Learning from single and grouped swaps in a minibinder against an anti-sigma factor antagonist

The target is an anti-sigma factor antagonist from Amycolatopsis, possibly a single domain of the full protein.

Target sequence: MTTDAARPRQRFSGDGWSLDSSEDGDLGVYTLRGEFDFAVSARLADLVPANPGAARIVVDMTGVEYCDSSCLQVLLRLARQVHRAGGRFAVVTTAPAVTRPIELLGLGDAMPVHPTLEAARSSWGGA

Starting sequence of the binder, an 89-residue minibinder: SKEKIREIRKAFVNNIDVSPEGFEKLVKKILKEFELGSKELLEILLNTLIDNLFGPIADALEEEGDEEGAEEVKEKKKEYKEVIKRVLQ

Predicted complex (target, then binder):
């Protein structure tokens, strides 16, 4: 039995971008929309969970219109930090602007990409 | 021409291929479809786009201690830059 309330949803935004932090069951979900250049990508570094070893993190990039290498670099570092601690990290998107660079650069093991939140959740299954 | 550069960046980002052969086709298509004024200017632009994509990721991999991953990214970067040079000569 737990008496803890679900964490409130948090939102950050600026010119042409937004970031929502929420939960979907046992998943921490960060929903990104718009364009993520160098300056905006620094805000992604704040996604480090308080307990990365217990974290299950999804970065939903289905609404991302632009993500340069700075964006990918920050996500890679976050993914590695979470995985190193024993947590789980995945990206949700079908956008070629995200999927092609990840595949090209061989980042799929560090940053598994799934087309939907449900697919990401299933990839971590009970096994 | 600033608008052409932006369109080339979009075509690059949305269509960069995971194989050098597919990338060569993309470079040839960009060359044919975009009249940027000179091949030299297009070569500089495409090399800059490649450097900006591959470099930071190789750096991040090195900082995380993944030297083999970083080397693979650097080798692929070199391969793609050679495609640009070959197509635009």
């Amino acid at each position: 039995m737990t008496t803890d309330a679900a964490r409130p949803r948090q939102r950050f935004s600026g010119d042409g971008w937004s970031l929502d932090s929420s939960e979907d069951g046992d998943l921490g979900v960060y929903t990104l929309r718009g364009e993520f250049d160098f300056a905006v990508s620094a805000r992604l570094a704040d996604l480090v969970p308080a307990n990365p070893g217990a974290a299950r993190i999804v970065v939903d990039m289905t609404g991302v219109e632009y993500c340069d290498s700075s964006c990918l670099q920050v996500l890679l570092r976050l993914a590695r930090q979470v995985h190193r601690a024993g947590g789980r990290f995945a990206v949700v998107t079908t956008a070629p602007a995200v999927t092609r660079p990840i595949e090209l650069l061989g980042l799929g093991d560090a940053m598994p990409v799934h087309p939907t939140l449900e697919a990401a959740r299933s990839s971590w299954g009970g096994a | 021409s600033k608008e052409k550069i932006r369109e080339i960046r979009k075509a690059f980002v949305n269509n960069i291929d995971v194989s050098p052969e597919g990338f060569e086709k993309l470079v040839k298509k960009i060359l044919k479809e975009f009249e940027l004024g000179s091949k030299e200017l297009l070569e500089i632009l495409l090399n800059t786009l490649i450097d900006n994509l591959f470099g930071p990721i190789a750096d991040a991999l090195e900082e995380e201690g993944d030297e083999e991953g970083a080397e693979e990214v650097k080798e692929k970067k070199k391969e793609y830059k050679e495609v640009i040079k070959r197509v635009l000569q």

Every structure described here is a computed model, and every effect on binding is an estimate from such models that has not been tested by experiment.

The first variant changed phenylalanine 54 to tryptophan, and it was inferior by the score. Phe54 sat in the binder's third helix, where its ring lay against Leu104 and Leu105 of the target. The model could not place Trp54 with any confidence, so no replacement contacts can be claimed. Tryptophan is also aromatic but larger, and its extra bulk may not have suited this spot. The working design kept Phe54.

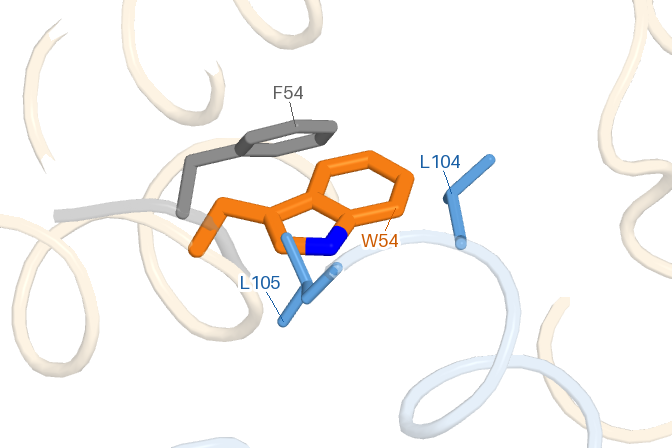
Phenylalanine 54 to tryptophan, with the old side chain in gray, the new one in orange and target residues Leu104 and Leu105 in blue. Here and below, any dashes link polar atoms that lie close in one sampled model; the text follows the consensus of the predictions, so the two can differ.

Next, isoleucine 16 was swapped to tyrosine. The modelled interaction got weaker. Ile16 lay in the loop after the binder's first helix and touched the target's Leu104, a contact between two greasy side chains. Tyr16 had no reliable position in the model. A likely reason is that tyrosine is both larger than isoleucine and partly polar, a poorer partner for a leucine. Ile16 stayed in the working design.

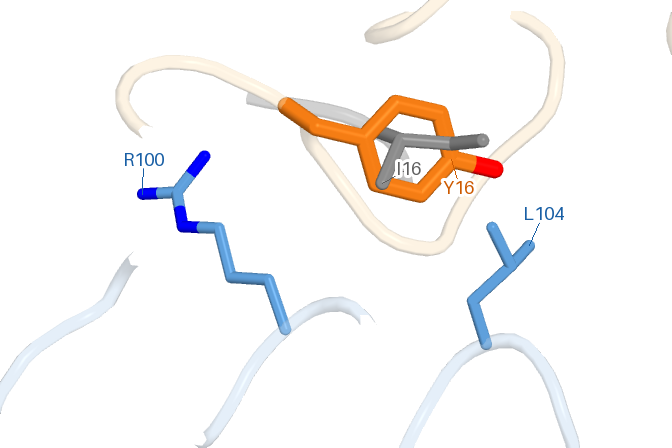
Isoleucine 16 to tyrosine, shown with target residues Arg100 and Leu104.

The third variant took leucine 88 to phenylalanine, close to the end of the binder's fourth helix, and scored about the same as the working design. Neither Leu88 nor Phe88 held a steady contact with the target, which fits the flat result. Elsewhere, the backbone of the binder's Ile16 gained a hydrogen bond to the target's Arg100, without a clear gain in the score. The swap was not carried forward.

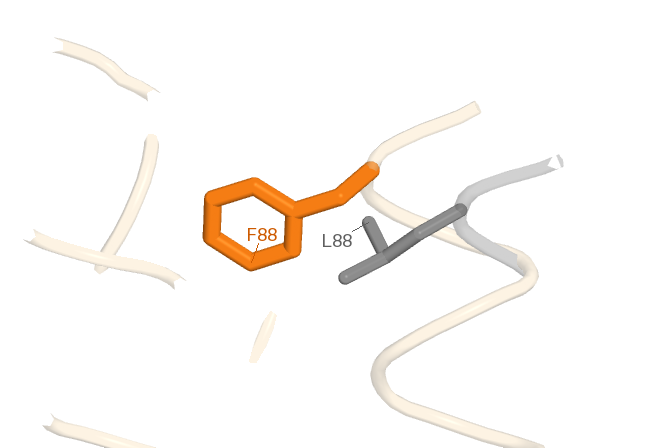
Leucine 88 to phenylalanine, with no target residue close enough to be drawn.

Proline 56 to lysine followed, in the third helix, and this variant was superior by the score. Pro56 had rested on the target's Ser69, and its backbone made a hydrogen bond to Gln73. Lys56 kept both contacts, reached Gln73 with its side chain as well, and added a hydrogen bond to Ser70. A long, polar side chain probably suits this polar patch better than a short ring. Around it, Lys10 came to rest on the target's Tyr66 and Leu53 on Ser69, while Val13 lost its contact with Ala97. Lys56 became part of the working design.

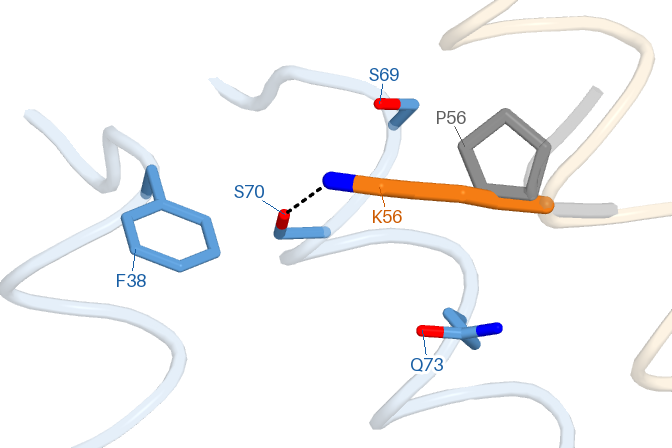
Proline 56 to lysine, shown with target residues Phe38, Ser69, Ser70 and Gln73.

Leucine 53 to alanine came next, one position before the Phe54 tested earlier. The variant was far inferior by the score. Leu53 had covered the target's Ser69 and Leu105, whereas Ala53 was not confidently placed at all. Alanine keeps the apolar character but gives up most of the side chain, so lost contact area is the simplest explanation. The working design held on to Leu53.

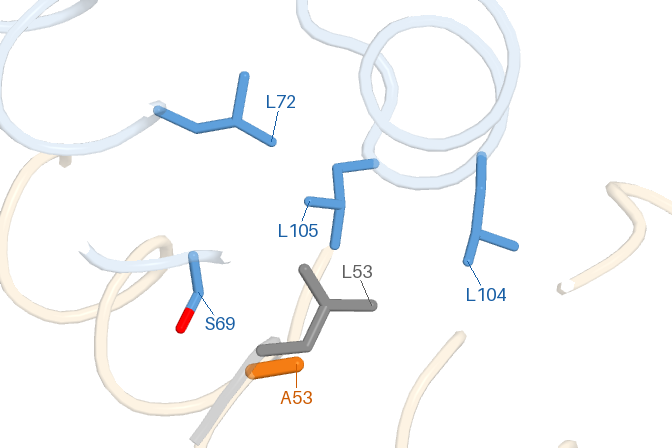
Leucine 53 to alanine, shown with target residues Ser69, Leu72, Leu104 and Leu105.

Three swaps in the third helix were then made together: threonine 48 to isoleucine, leucine 53 to serine and lysine 56 to isoleucine. The modelled interaction became far weaker. Thr48 had made no steady contact with the target, but Leu53 touched Ser69 and Leu105, and Lys56 held Ser69, Ser70 and Gln73. None of the three new side chains had a dependable position. Removing Leu53 had already proved costly by itself, so serine there may account for much of the loss, though the trio cannot be untangled. All three swaps were dropped.

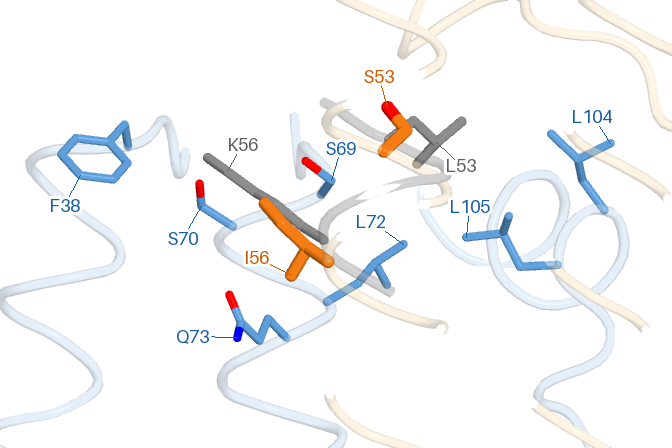
Lysine 56 to isoleucine and leucine 53 to serine, shown with target residues Phe38, Ser69, Ser70, Leu72, Gln73, Leu104 and Leu105.

In the fourth helix, glycine 69 was changed to histidine, and the result was far superior by the score. Gly69, with no side chain to offer, had made no steady contact. The side chain of His69 formed hydrogen bonds to the backbone of the target's Leu105 and Gly106 and also lay against Gly106. The likely benefit is a polar ring that meets exposed backbone groups. Asn14 gained a hydrogen bond to the backbone of Glu65, while Lys56 lost its backbone hydrogen bond to Gln73 and Ile57 its contact with the same residue. His69 joined the working design.

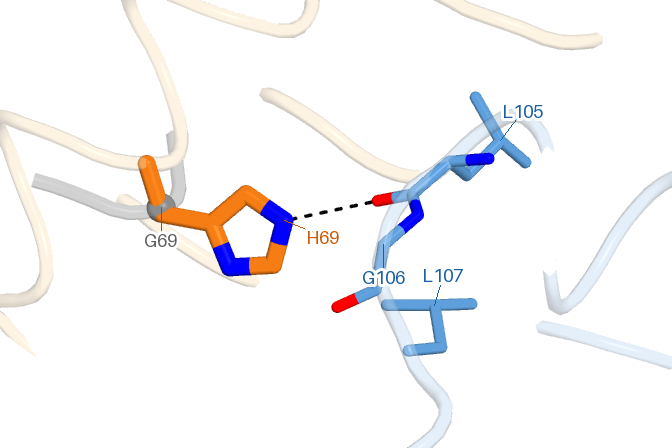
Glycine 69 to histidine, shown with target residues Leu105, Gly106 and Leu107.

Another group of three paired lysine 10 to histidine, in the first helix, with alanine 58 to isoleucine and alanine 60 to leucine, both in the third. Together they gave a variant superior by the score. Lys10 had formed a salt bridge with the target's Glu35 and touched Tyr66; His10 kept to Glu35 through a hydrogen bond and direct contact. Position 58 had no steady contact before or after. Ala60 had offered only a backbone hydrogen bond to Arg80, but Leu60 covered Gln73, Leu76 and Arg77. Its larger apolar surface may have helped, though this trial could not separate the three. All were carried forward.

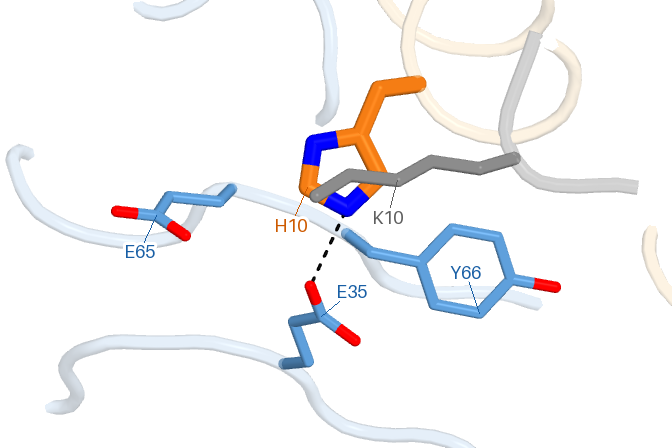
Lysine 10 to histidine, shown with target residues Glu35, Glu65 and Tyr66.

Glycine 55 to aspartate, again in the third helix, left the score about the same. Gly55 had met the target through its backbone, with a hydrogen bond to Ser69, and Asp55 made that same bond. Because the contact belongs to the backbone, changing the side chain would be expected to matter less. His10 also came to rest on the target's Glu65, with no clear effect. The working design kept Gly55.

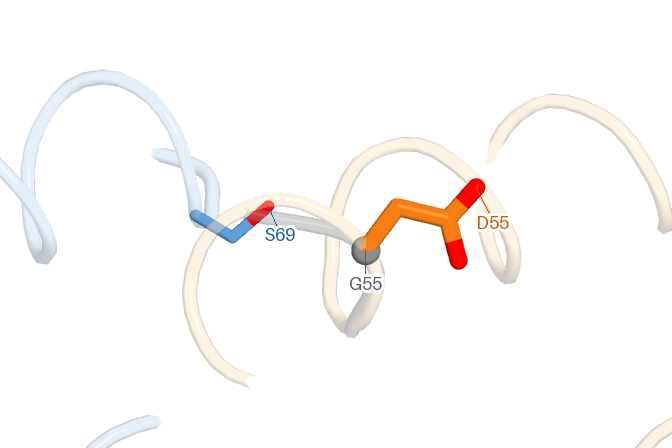
Glycine 55 to aspartate, shown with target residue Ser69.

The following variant combined leucine 49 to valine, lysine 56 to leucine and lysine 76 to tryptophan. It was far inferior by the score. Leu49 had only grazed the target's Tyr66. Lys56 was much more involved, touching Phe38, Ser69, Ser70 and Gln73, with backbone hydrogen bonds to Ser69 and Gln73. Lys76, in the fourth helix, lay on Leu104. No new side chain was placed with confidence. Leucine at 56 would lack the charged end that suits polar neighbors, but the blame cannot be divided among the three. None was kept.

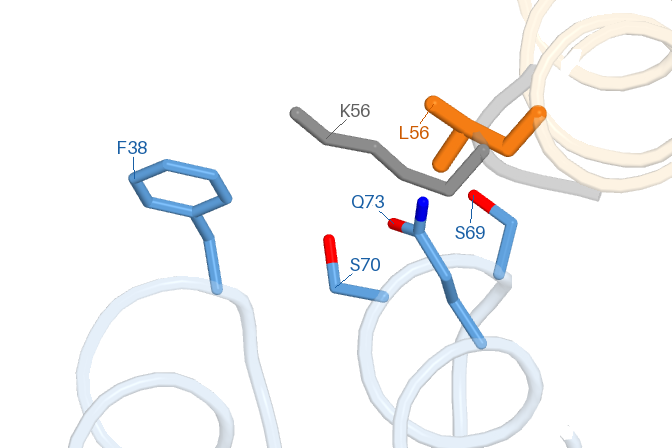
Lysine 56 to leucine, shown with target residues Phe38, Ser69, Ser70 and Gln73.

Aspartate 59 to serine, leucine 61 to glutamine and histidine 69 to tyrosine were tried as a set, and the modelled interaction got weaker. Asp59 and Leu61, in the third helix, had made only marginal contact with Gln73 and Arg80. His69 had much more to lose: its hydrogen bonds to the backbone of Leu105 and Gly106 disappeared, and Tyr69 made no steady contact. Tyrosine is polar too, but larger, and may not fit where histidine did. New contacts from Ile16 and Asp66 to target arginines did not make up the difference. The working design retained all three original residues.

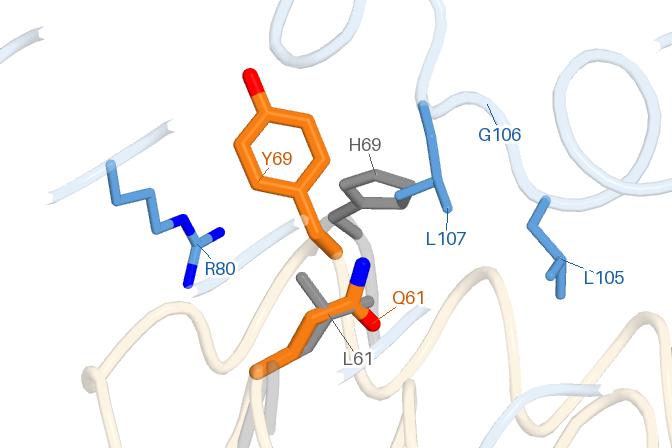
Histidine 69 to tyrosine and leucine 61 to glutamine, shown with target residues Arg80, Leu105, Gly106 and Leu107.

Attention then moved to the first helix and the loop after it, with valine 13 to leucine, asparagine 15 to alanine and valine 18 to isoleucine. This variant was far inferior by the score. Val13 had touched the target's Tyr66 and Ala97, Asn15 had just reached Arg100, and Val18 had lain against Glu103 and Leu104. All three replacements lacked a trustworthy position. The swaps at 13 and 18 were modest and apolar, so the contacts do not explain why the drop was so large or which swap caused it. The set was rejected.

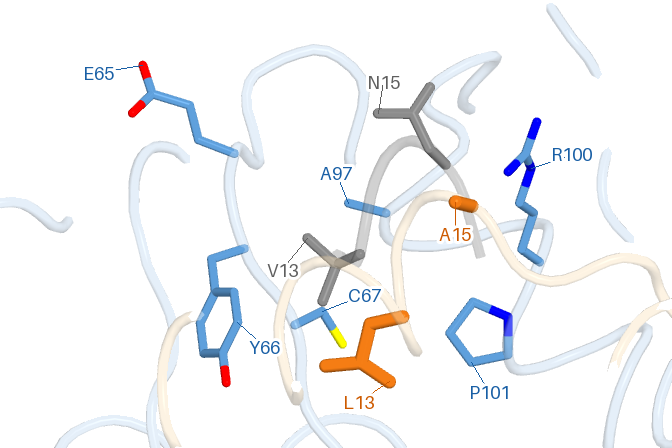
Valine 13 to leucine and asparagine 15 to alanine, shown with target residues Glu65, Tyr66, Cys67, Ala97, Arg100 and Pro101.

Leucine 49 to arginine, asparagine 52 to phenylalanine and tyrosine 80 to isoleucine were also combined, and the outcome was far inferior. Leu49 had been a minor contributor near Tyr66. Asn52, in the third helix, had touched the target's Asp68 and made backbone hydrogen bonds to Ser69. Tyr80, in the fourth helix, had covered Leu104. The model gave no firm position for any replacement. Phenylalanine is a bulky, apolar substitute beside Asp68 and Ser69, which may have hurt, but the other two swaps could have contributed. The working design was unchanged.

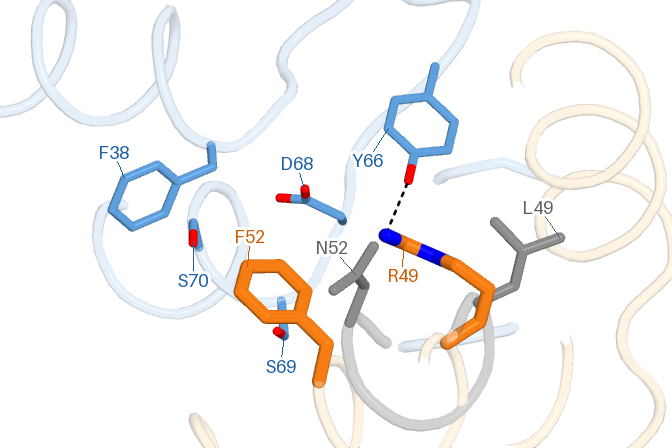
Asparagine 52 to phenylalanine and leucine 49 to arginine, shown with target residues Phe38, Tyr66, Asp68, Ser69 and Ser70.

A further set joined histidine 10 to lysine, valine 13 to isoleucine and valine 18 to lysine, and it matched the working design closely by the score. Lys10 formed salt bridges with the target's Glu35 and Glu65, while Arg6 lost its own bridge to Glu65. Ile13 kept Tyr66 and Ala97 and added Pro101. Lys18 gave up Leu104 but formed a salt bridge with Glu103. Positive charge plausibly suits these acidic residues, yet the gains and losses appear to have roughly balanced. The set was not adopted.

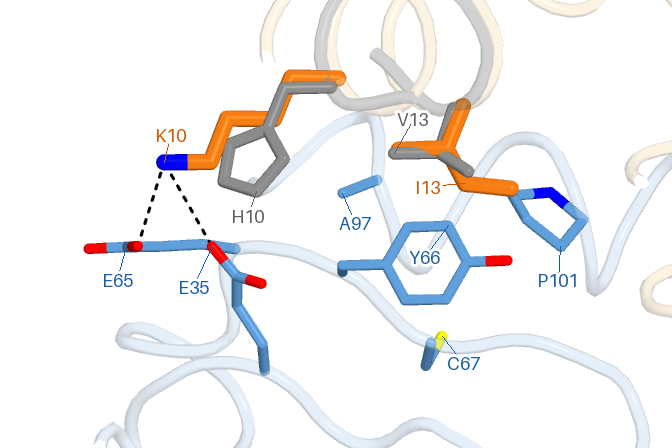
Valine 13 to isoleucine and histidine 10 to lysine, shown with target residues Glu35, Glu65, Tyr66, Cys67, Ala97 and Pro101.

Lysine 29 to glutamate, in the second helix, was inferior by the score. Neither residue made a steady contact with the target. Asp66 of the binder gained a salt bridge with Arg80, while Asn52 lost its contact with Asp68. The swap reversed a charge away from the interface, and the contacts do not clearly explain the loss. Lys29 remained.

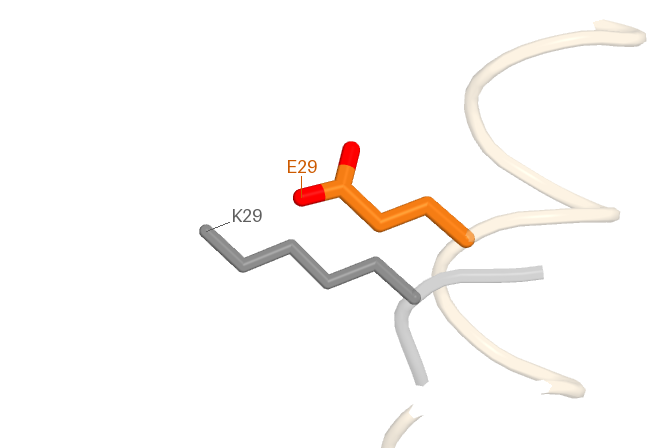
Lysine 29 to glutamate, with no target residue close enough to be drawn.

Asparagine 52 was next changed to histidine on its own. The modelled interaction was far weaker. Asn52 had touched the target's Asp68 and made two hydrogen bonds with Ser69 through its backbone, one of them to the target's backbone. His52 kept only one backbone bond to Ser69 and lost the contact with Asp68. The larger ring may have disturbed a close fit. Asn52 was retained.

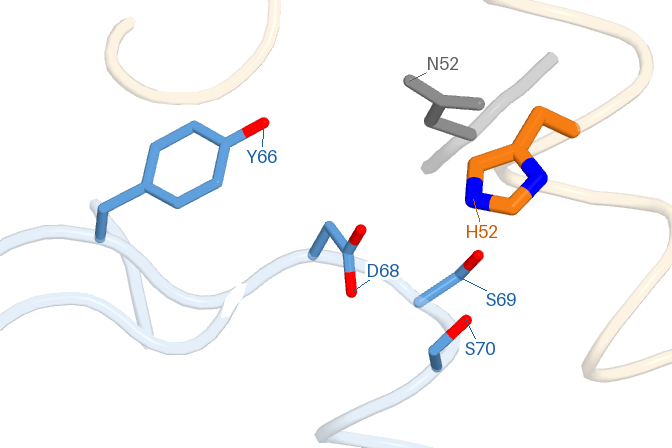
Asparagine 52 to histidine, shown with target residues Tyr66, Asp68, Ser69 and Ser70.

Leucine 60 to alanine undid one of the swaps carried forward earlier, and it was far inferior by the score. Leu60 had covered the target's Gln73, Leu76 and Arg77; Ala60 only brushed Gln73 and Leu76. Asn52 also lost Asp68, and Gly55 lost its backbone hydrogen bond to Ser69. The shorter side chain offers less apolar surface, a probable cause of the drop. This isolated test supports a large predicted role for Leu60, which stayed.

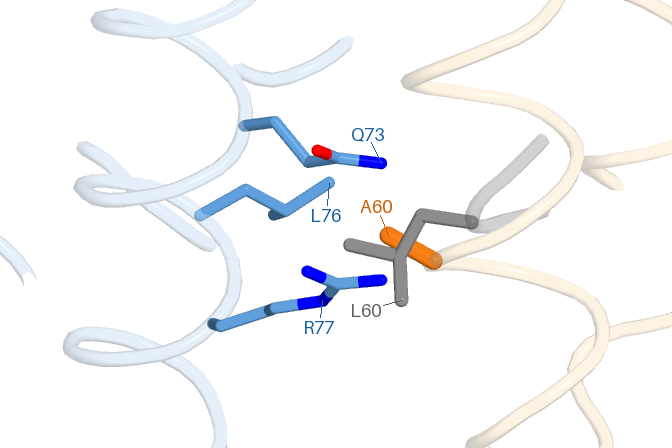
Leucine 60 to alanine, shown with target residues Gln73, Leu76 and Arg77.

Arginine 9 to tyrosine, phenylalanine 54 to tyrosine and leucine 61 to isoleucine were then made together, giving a variant inferior by the score. Arg9, in the first helix, had formed a salt bridge with the target's Glu35 and touched Tyr66. Tyr9 kept Tyr66, added Ala97 and made hydrogen bonds to the backbone of Cys67 and Ala97, but the salt bridge was gone. Tyr54 touched Leu105 and no longer Leu104, while Ile61 gained Leu107. Losing a positive charge beside Glu35 may have counted against the set, though no single swap can be blamed. The working design stood.

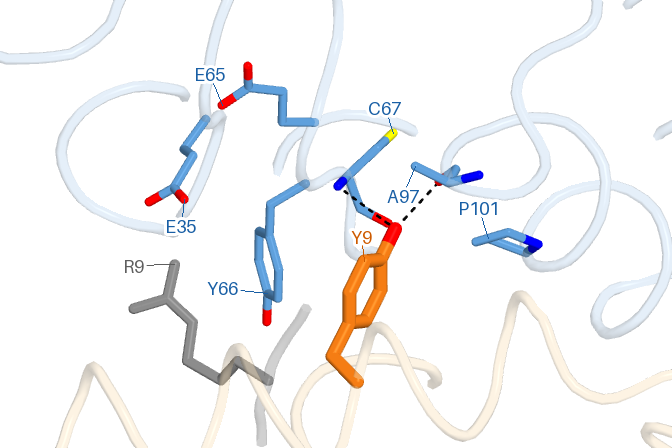
Arginine 9 to tyrosine, shown with target residues Glu35, Glu65, Tyr66, Cys67, Ala97 and Pro101.

Phenylalanine 54 to tyrosine was also tested alone, and it proved far inferior by the score. Tyr54 still touched both Leu104 and Leu105, and Ile16 even gained a contact with Arg100, so the contact list does not account for the loss. One possibility is that tyrosine's added hydroxyl, a polar group, is poorly suited to a site lined by leucines. Phe54 remained in place.

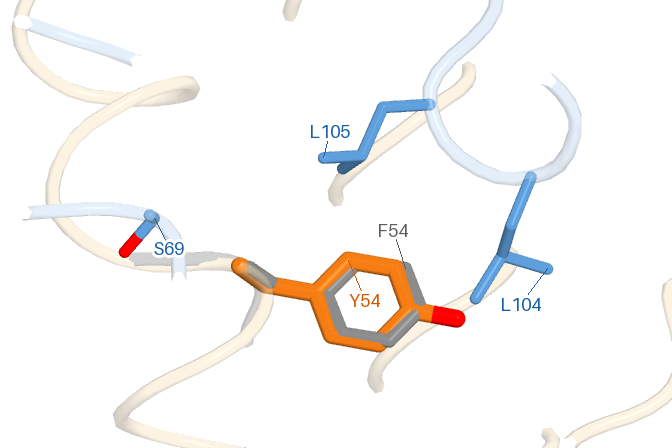
Phenylalanine 54 to tyrosine, shown with target residues Ser69, Leu104 and Leu105.

The best design overall was therefore the one carrying His10, Lys56, Ile58, Leu60 and His69. It was far superior to the starting binder by the score.

Final sequence of the binder: SKEKIREIRHAFVNNIDVSPEGFEKLVKKILKEFELGSKELLEILLNTLIDNLFGKIIDLLEEEGDEEHAEEVKEKKKEYKEVIKRVLQ

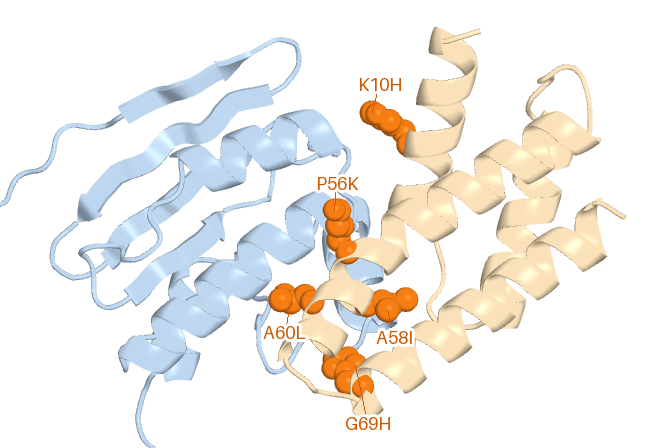
The whole final complex, with the target in pale blue, the binder in pale orange and the side chains that differ from the start as orange spheres.

Taken together, the predictions favor a binder whose third helix carries much of the interface. Position 53 wants a full-sized apolar side chain such as leucine, since alanine was far inferior. Position 54 wants phenylalanine facing the target's Leu104 and Leu105; neither tryptophan nor tyrosine matched it. Position 60 also wants leucine, over Gln73, Leu76 and Arg77. Asparagine is favored at 52, beside Asp68 and Ser69, and histidine there is best avoided. At 56, lysine suits the polar group of Ser69, Ser70 and Gln73 better than proline; isoleucine and leucine appeared only in poor combinations, so the case against them is weaker.

In the fourth helix, the predictions favor histidine at 69, where it can bond to the backbone of Leu105 and Gly106. Tyrosine lost those contacts, though it was tested only alongside other swaps. In the first helix, Glu35 and Glu65 favor partners that are positively charged or can form hydrogen bonds: arginine at 6 and 9, and histidine or lysine at 10. In the following loop, isoleucine is preferred to tyrosine at 16. Positions 13 and 18 remain unsettled, because one set of swaps there was tolerated and another was not. Finally, the result at Lys29 cautions against assuming that a residue without target contacts can be changed freely.